# Mutations in a minibinder against ribose-phosphate pyrophosphokinase 1

The target was ribose-phosphate pyrophosphokinase 1 (prs1) from *Archaeoglobus fulgidus*.

Target sequence: MVILVGGTNGLMALKVAKISGLPLCYSHVDRYPDGEKYFRFASNIDGEDVVIFNSMHPNPDEIIFETLLIAETAYSNGARSVTCVFPYFAYARSLDTVKGEALPIKTVVKVLKAAGVKKIITVDFHLQENVFGVEHVDLTGMEKLAEYCLEEFSDSFTVLAPDEKAAFWAEKFAAKANCDVVALRKIRIDAENVIIDDLRTGVEGDVVIVDDIVSTGGTVCQAARIAKRAGARRVFVACTHAILARDAMMRILESGIEDIVSTDTILSPVSHVSVADVIASALS

Starting binder sequence: SPEDKIEELLQLIEKLIDRIEKLAEKIKGDPRELLKEIYELAEAIYRLFDELMKLGNPDIAEEVLQLAEAILDLLEEIYRLARQGSPEKLRDKIKRLAELIQTLADKLEQLS

Predicted complex (target, then binder):
């Protein structure tokens, strides 16, 4: 089994290789003058099980195509199998569409299977089910995030799920932190506006808002306002995947959120919780 | 060509170091603009790590692994100090960051 460092978040792949003791597979990646991607193995992978590491952010389409190129090239050079580790898996926002709307997760799954990908490993996959039609192992960063929050944010807090879907991850986090979970209900006002409807009263002490993904920050900012109105002393955010546009980070800090932490599935100034050891254990 | 790619990355690093050093000029300015630039620099540094990995060179990959923890910790400290408005400590950390990024450039030059 050899680890191939993909085009994004290569540091995760290096950490996993070091922790697991698995050898790295080297490659040359470049672009032709017209922008077409170039890929070539620099290591002999004949007879090997190849594990491709690629986090699908910030350029998910390029990363998906690169992964297909690598998988096909691996088999053409005698690889026995291809496993993909996607620490962050894009296009997993919903299975629901309106008429005429693309459902890109179906396209992504189809092309990954066609490239011969036999196993997919993810961390806190948003859809919470196997949509791949191949072996899928979904790992979690929630226990590691809970440990960090207990040590670095507060020794006692309530976990707040900003909506009912987030309760799944909030419960995993809270089980490790040995604390209570409160879930808020999200109400969509229109295509671009969402409010959180909270009919519960009173919270004392510190609160950690937990979700798998924080993107624009709107949801966590609304949840923080509700928690503060309910009596929260300090409000923190923990998430697995911090997408965070540059304005989202400023919005979060200006909303009265004390601090935010994420895992290293997407690298950022707040990605202080490594999941490399969790991934390494899954490859052993 | 591999030599052309190394030279391109050296030019990218030089530009990045210049941006890091100019960050010191923003310490006493608008705190929001300072934090925004720190975030953009962090993203550029993470992209640099990935571009370095694309060389397929074991010595570069090991150098990235050795420096990455220090660089990530330093970016975290810089971001926190900028949030707290602690300008004296911030200047020293920015200088240290530029030095660590220069170490990557030095390693690349050894290959050219």
């Amino acid at each position: 089994m050899v680890i191939l460092v993909g085009g994004t978040n290569g540091l995760m792949a290096l950490k996993v290789a070091k922790i697991s003791g698995l050898p790295l597979c080297y490659s040359h990646v470049d672009r032709y003058p017209d922008g077409e991607k170039y890929f070539r193995f620099a290591s002999n992978i004949d007879g090997e099980d190849v594990v491709i590491f690629n986090s699908m952010h910030p350029n998910p389409d390029e990363i998906i195509f690169e992964t297909l190129l690598i998988a096909e090239t691996a088999y053409s050079n005698g690889a026995r199998s291809v496993t993909c580790v996607f620490p962050y898996f894009a296009y997993a926002r919903s299975l629901d569409t309106v008429k005429g709307e693309a459902l890109p997760i179906k396209t992504v799954v189809k092309v990954l299977k066609a490239a011969g990908v036999k196993k997919i490993i993810t961390v806190d996959f948003h859809l919470q089910e196997n949509v791949f039609g191949v072996e899928h192992v979904d790992l979690t960063g929630m226990e590691k995030l809970a440990e960090y929050c207990l040590e670095e944010f507060s020794d006692s807090f309530t976990v707040l799920a900003p909506d009912e879907k987030a309760a799944f991850w909030a419960e995993k986090f809270a089980a490790k932190a040995n604390c209570d979970v409160v879930a808020l209900r999200k109400i969509r006002i229109d295509a671009e506006n969402v409010i959180i409807d909270d009919l519960r009263t009173g919270v004392e002490g510190d609160v950690v808002i937990v979700d798998d993904i924080v993107s624009t920050g709107g949801t966590v900012c609304q949840a923080a306002r509700i928690a503060k109105r309910a009596g929260a002393r300090r409000v923190f955010v923990a998430c697995t995947h911090a997408i965070l546009a540059r304005d989202a980070m400023m919005r979060i800090l200006e909303s009265g959120i004390e601090d935010i932490v994420s895992t290293d599935t997407i690298l950022s100034p707040v990605s202080h919780v490594s999941v490399a050891d969790v991934i390494a254990s899954a490859l052993s | 060509s591999p030599e052309d790619k190394i030279e391109e990355l050296l030019q990218l690093i030089e530009k990045l170091i210049d941006r890091i050093e100019k960050l010191a000029e923003k310490i006493k300015g608008d705190p929001r603009e300072l934090l925004k630039e720190i975030y953009e620099l962090a993203e550029a540094i993470y992209r640099l790590f990935d571009e370095l990995m694309k060389l397929g060179n074991p010595d570069i990959a090991e150098e990235v692994l050795q420096l990455a923890e220090a660089i990530l910790d330093l970016l975290e400290e810089i971001y926190r100090l900028a949030r707290q408005g602690s300008p004296e400590k911030l200047r020293d950390k920015i200088k240290r960051l530029a030095e660590l990024i220069q170490t990557l450039a030095d390693k690349l030059e050894q290959l050219s």

All structures and binding outcomes described here were computed predictions, with no experimental measurements behind them.

## Trial 1: P to F at position 58

Given P to F at position 58, the binder was predicted to bind the target worse than its parent, the starting design. Binder P58, in helix 3, had rested against target Y26, whereas phenylalanine only grazed it. Proline rings sit well on aromatic faces and can stabilize the beginning of a helix, so either property may have been lost. The mutation was discarded.

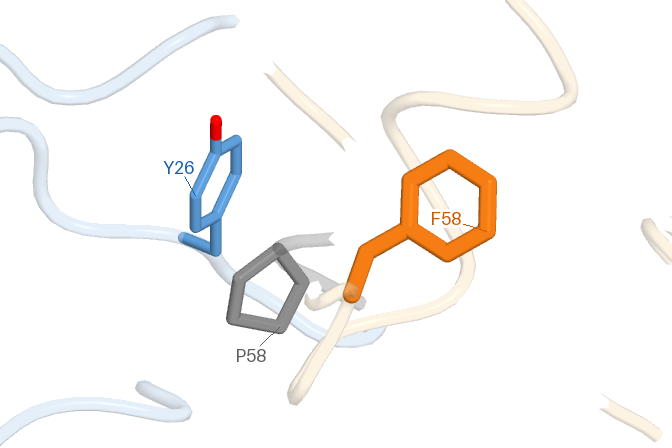
P to F at binder position 58 near target Y26, with the old side chain gray, the new one orange and the target residue blue. Only one of the repeated predictions is pictured each time, with dashes for its possible hydrogen bonds; the text goes by what most predictions agree on, which may be fewer bonds.

## Trial 2: R to Q at position 80

When the binder took on R to Q at position 80, the modelled result was essentially no change in binding. On helix 3, arginine had hydrogen-bonded to target Y148, and glutamine bonded to target D259 instead. One polar contact apparently substituted for another, and the parent was retained.

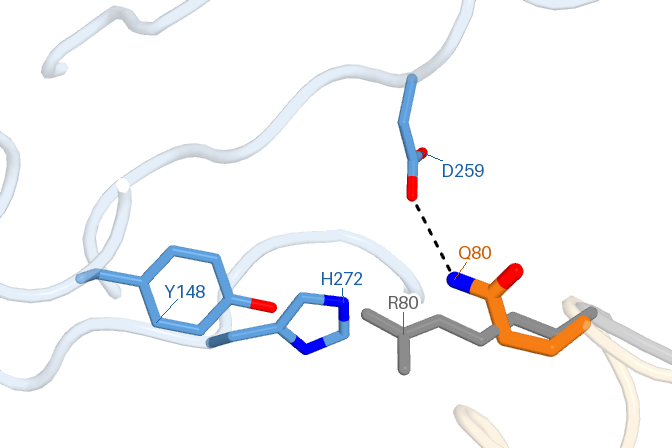
R to Q at binder position 80, with target Y148, D259 and H272.

## Trial 3: M to L at position 53 and L to F at position 108

The complex carrying M to L at position 53 and L to F at position 108 was predicted to be tighter than that of the parent. Binder M53, in helix 2, had contacted target V5 and L14. Leucine kept both and added target G10, suggesting that its branched, less flexible side chain suited this nonpolar patch. Binder position 108, in helix 4, had no persistent target contact with either residue. This trial alone could not divide the credit, and both mutations were carried forward.

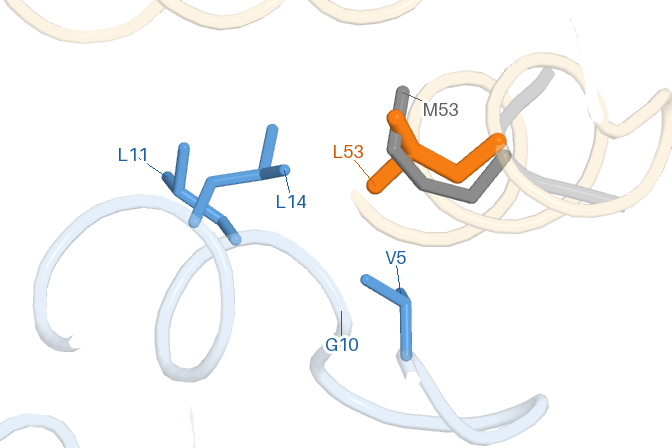
M to L at binder position 53, with target V5, G10, L11 and L14.

## Trial 4: L to F at position 53

In silico, affinity with L to F at position 53 declined relative to the parent. Phenylalanine retained leucine's contacts with target V5, G10 and L14 and also reached L11, but binder K5 lost a salt bridge to target D30. The larger ring may have disturbed how the binder sat, so that touching more of the target brought no benefit. Leucine was kept.

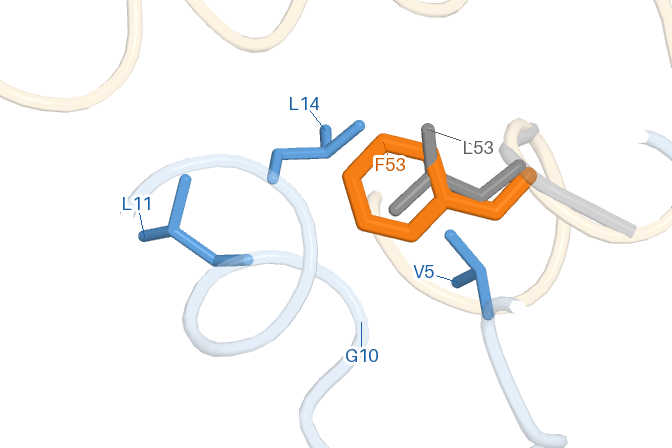
L to F at binder position 53, with target V5, G10, L11 and L14.

## Trial 5: R to Q at position 80 and F to L at position 108

Given R to Q at position 80 and F to L at position 108, the binder was expected to bind slightly better than the parent. Here binder R80 had formed a salt bridge with target D259, which glutamine only brushed. Position 108 still lacked a stable target contact, so the contacts did not explain the gain.

This variant became the parent. It differed from the neutral variant of trial 2 only by leucine at position 53, which pointed to that residue as the source of the improvement in trial 3.

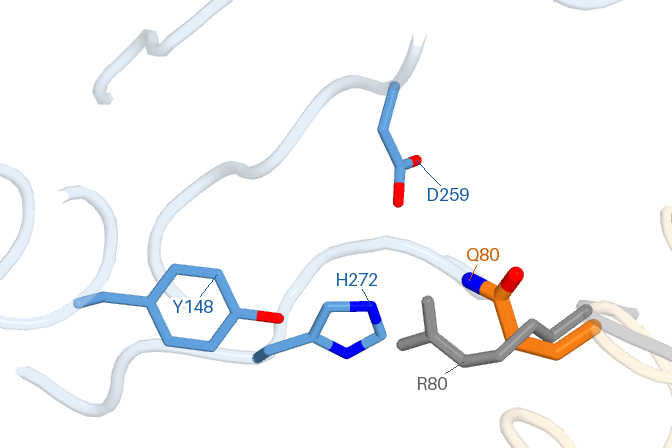
R to Q at binder position 80, beside target Y148, D259 and H272.

## Trial 6: R to N at position 32 and L to D at position 35

When the binder took on R to N at position 32 and L to D at position 35, the predicted result was weaker binding than the parent's. Both helix 2 positions still touched target M250, but the salt bridge from binder R32 to target E254 disappeared. Aspartate also put a negative charge against methionine, where leucine had offered a nonpolar surface. Either change could have contributed, and neither was kept.

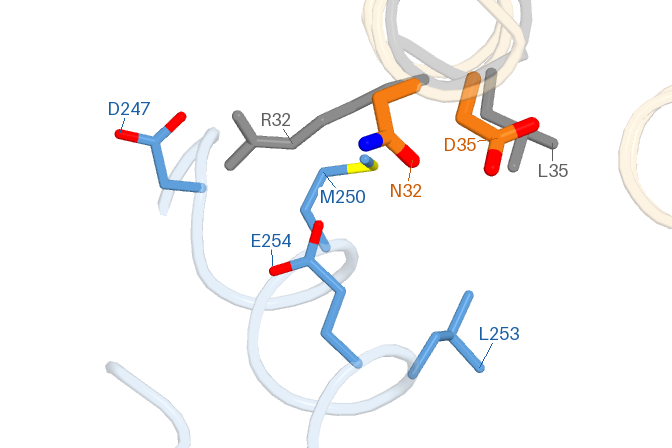
R to N at binder position 32 and L to D at position 35, with target D247, M250, L253 and E254.

## Trial 7: K to M at position 36 and Y to F at position 79

The modelled complex with K to M at position 36 and Y to F at position 79 was about as tight as the parent's. Binder K36 had lightly touched target D247 and M250, and methionine settled against D247. Binder F79 kept tyrosine's contacts with target M249 and P269 and added M250 and L253. Meanwhile, binder R32 lost its salt bridge to target E254. Gains and losses may have cancelled, and the parent was unchanged.

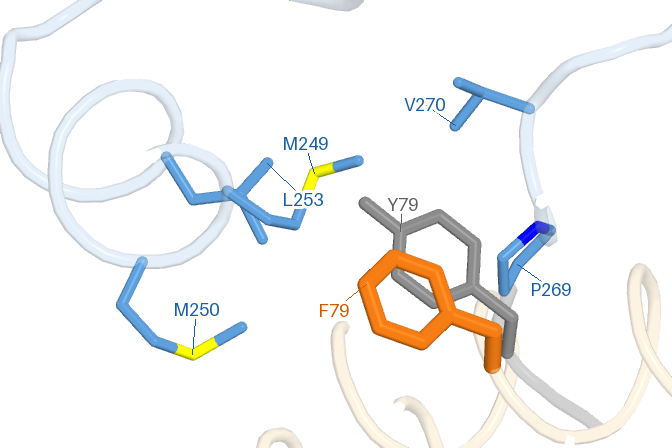
Y to F at binder position 79, with target M249, M250, L253, P269 and V270.

## Trial 8: V to I at position 64 and Q to R at position 80

Computed affinity with V to I at position 64 and Q to R at position 80 declined slightly relative to the parent. Isoleucine made fuller contact with target L14 than valine had, and arginine restored the salt bridge to target D259. Both contacts looked favorable and did not account for the decline. The direction agreed with trial 5, although neither trial changed position 80 alone. Both mutations were dropped.

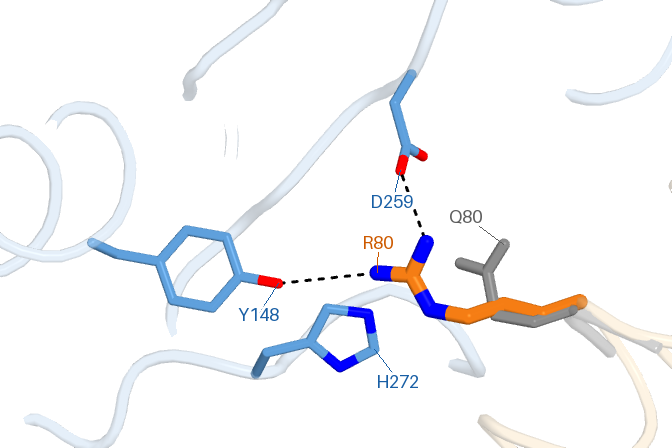
Q to R at binder position 80, with target Y148, D259 and H272.

## Trial 9: L to M at position 72 and Y to F at position 79

Given L to M at position 72 and Y to F at position 79, both in helix 3, the binder was predicted to bind slightly better than the parent. Binder L72 had skimmed target L11, and methionine extended that light contact to target L267 and S271. Binder F79 again added target M250 and L253 to M249 and P269, a nonpolar patch that plausibly suited a ring without a hydroxyl. Elsewhere, binder K36 gained a salt bridge to target D247, while binder R32 lost its own to target E254. Neither mutation was tested alone, and the pair was carried forward.

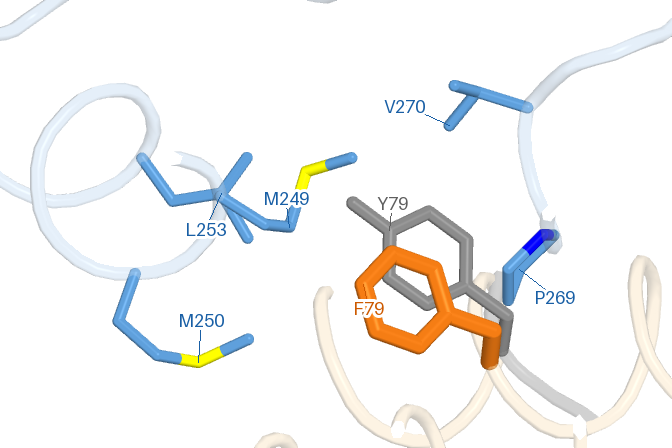
Y to F at binder position 79, among target M249, M250, L253, P269 and V270.

## Trial 10: M to L at position 72 and I to F at position 78

When the binder took on M to L at position 72 and I to F at position 78, the computed result was a large loss of binding relative to the parent. The binder shifted on the target: position 72 traded its light contacts for target H272, and binder K5 lost its salt bridge to target D30.

Neither residue at position 78 made lasting contact with the target, but the bulkier ring may have distorted the binder's own helical packing. Earlier parents had tolerated L72, which supported this inference without proving it. The variant was discarded.

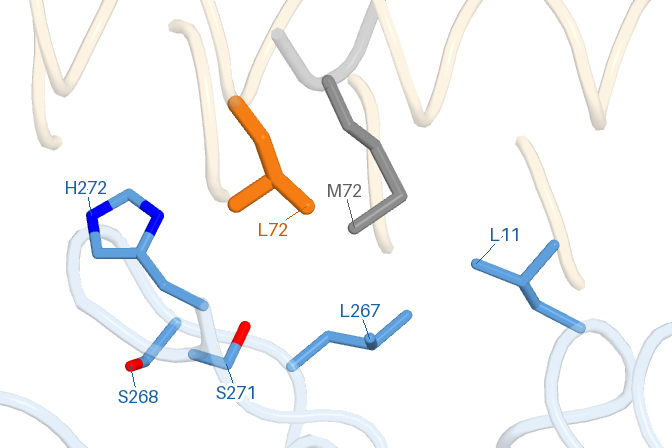
M to L at binder position 72, with target L11, L267, S268, S271 and H272.

## Trial 11: K to E at position 15 and K to M at position 36

The complex with K to E at position 15 and K to M at position 36 was predicted to be about as tight as the parent's. Binder position 15, in helix 1, did not consistently touch the target with either charge. Methionine at position 36 gave up the salt bridge to target D247, kept target M250 and reached target R246. A new salt bridge between binder E40 and target R246 may have compensated. The parent was retained.

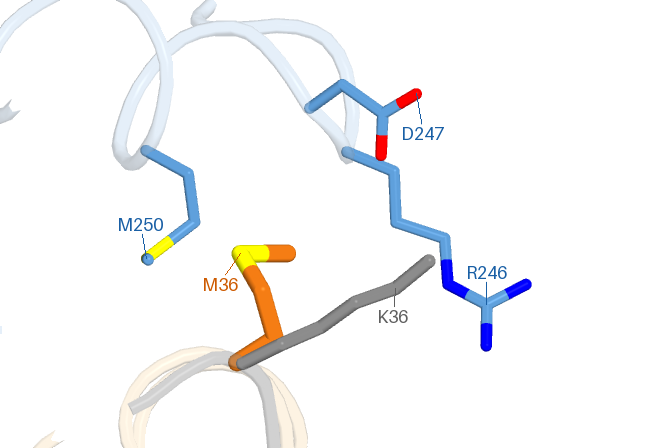
K to M at binder position 36, with target R246, D247 and M250.

## Trial 12: K to E at position 15 and E to M at position 43

In silico, affinity with K to E at position 15 and E to M at position 43 was on par with the parent's. Position 15 again stayed out of the interface. Binder E43, in helix 2, had no regular target partner, whereas methionine lay against target L267 and S268. Other contacts rearranged, including the loss of one between binder Y39 and target L244, which may have offset the added packing. Neither mutation was kept.

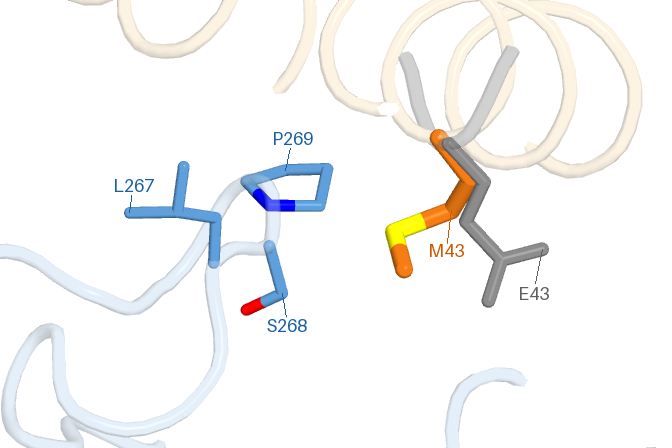
E to M at binder position 43, with target L267, S268 and P269.

## Trial 13: K to M at position 36 and E to M at position 43

Given K to M at position 36 and E to M at position 43, the binder was expected to bind much as the parent did. Binder M36 retained target M250 but lost the salt bridge to D247, and binder M43 again met target L267 and S268. Binder Y39 lost contact with target L244 and S268, so the methionines seemed to redistribute packing without improving it. The parent was retained.

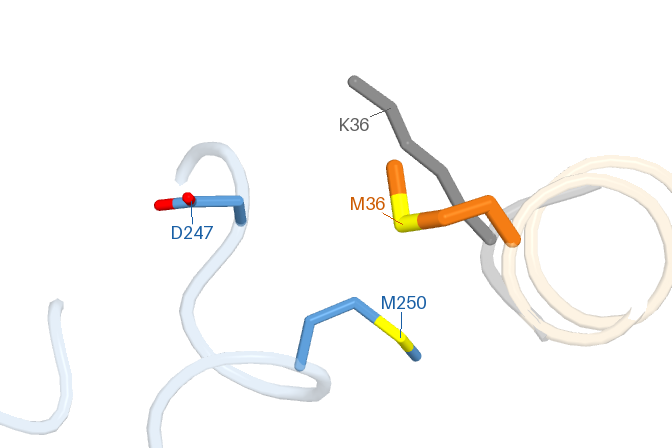
K to M at binder position 36, with target D247 and M250.

## Trial 14: K to H at position 54

When the binder took on K to H at position 54, predicted binding was essentially unchanged from the parent's. At this end of helix 2, lysine had contacted target G6, H28 and V29. Histidine touched target G7 and V29 and hydrogen-bonded to the G7 backbone. Both made the same main-chain hydrogen bond with target V29, which may explain the tolerance. The mutation was not adopted.

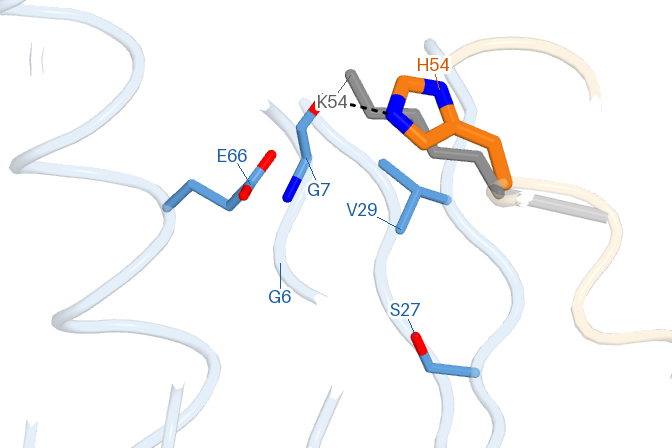
K to H at binder position 54, with target G6, G7, S27, V29 and E66.

## Final design and target preferences

The best design came from trial 9 and was predicted to bind far better than the start. It carried M to L at position 53, L to M at position 72, Y to F at position 79 and R to Q at position 80.

Final binder sequence: SPEDKIEELLQLIEKLIDRIEKLAEKIKGDPRELLKEIYELAEAIYRLFDELLKLGNPDIAEEVLQLAEAIMDLLEEIFQLARQGSPEKLRDKIKRLAELIQTLADKLEQLS

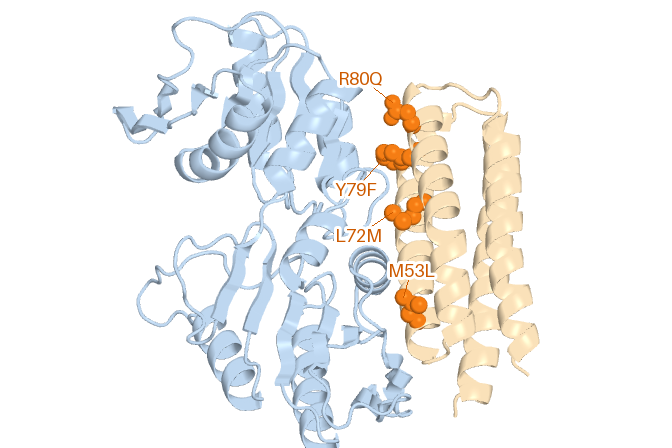
The final complex, with the target pale blue, the binder pale orange and side chains that differ from the start as orange spheres.

The predictions favored a binder whose helices 2 and 3 covered two largely nonpolar target regions. Around target V5, L11 and L14, the binder supplied L53, L65 and A68, with leucine preferred over methionine or phenylalanine at position 53, and proline preferred over phenylalanine at position 58 beside target Y26. Around target M249, M250, L253 and L267 to P269, it supplied aliphatic L35 and A42 and aromatic Y39, Y46 and F79, the last slightly favored together with binder M72.

Polar contacts flanked these regions: binder D50, K54 and G56 bonded to the target backbone, binder E76 bonded to target H272, and binder K5, K36 and R83 paired with target D30, D247 and D259, respectively. Most of these positions were never varied. The substitutions tried at binder positions 15, 36, 43 and 54 were tolerated without predicted gain, and glutamine was at most slightly preferred at position 80. The predictions argued against phenylalanine at position 53 or 58, against binder N32 combined with D35, and most strongly against binder F78 combined with a return to L72.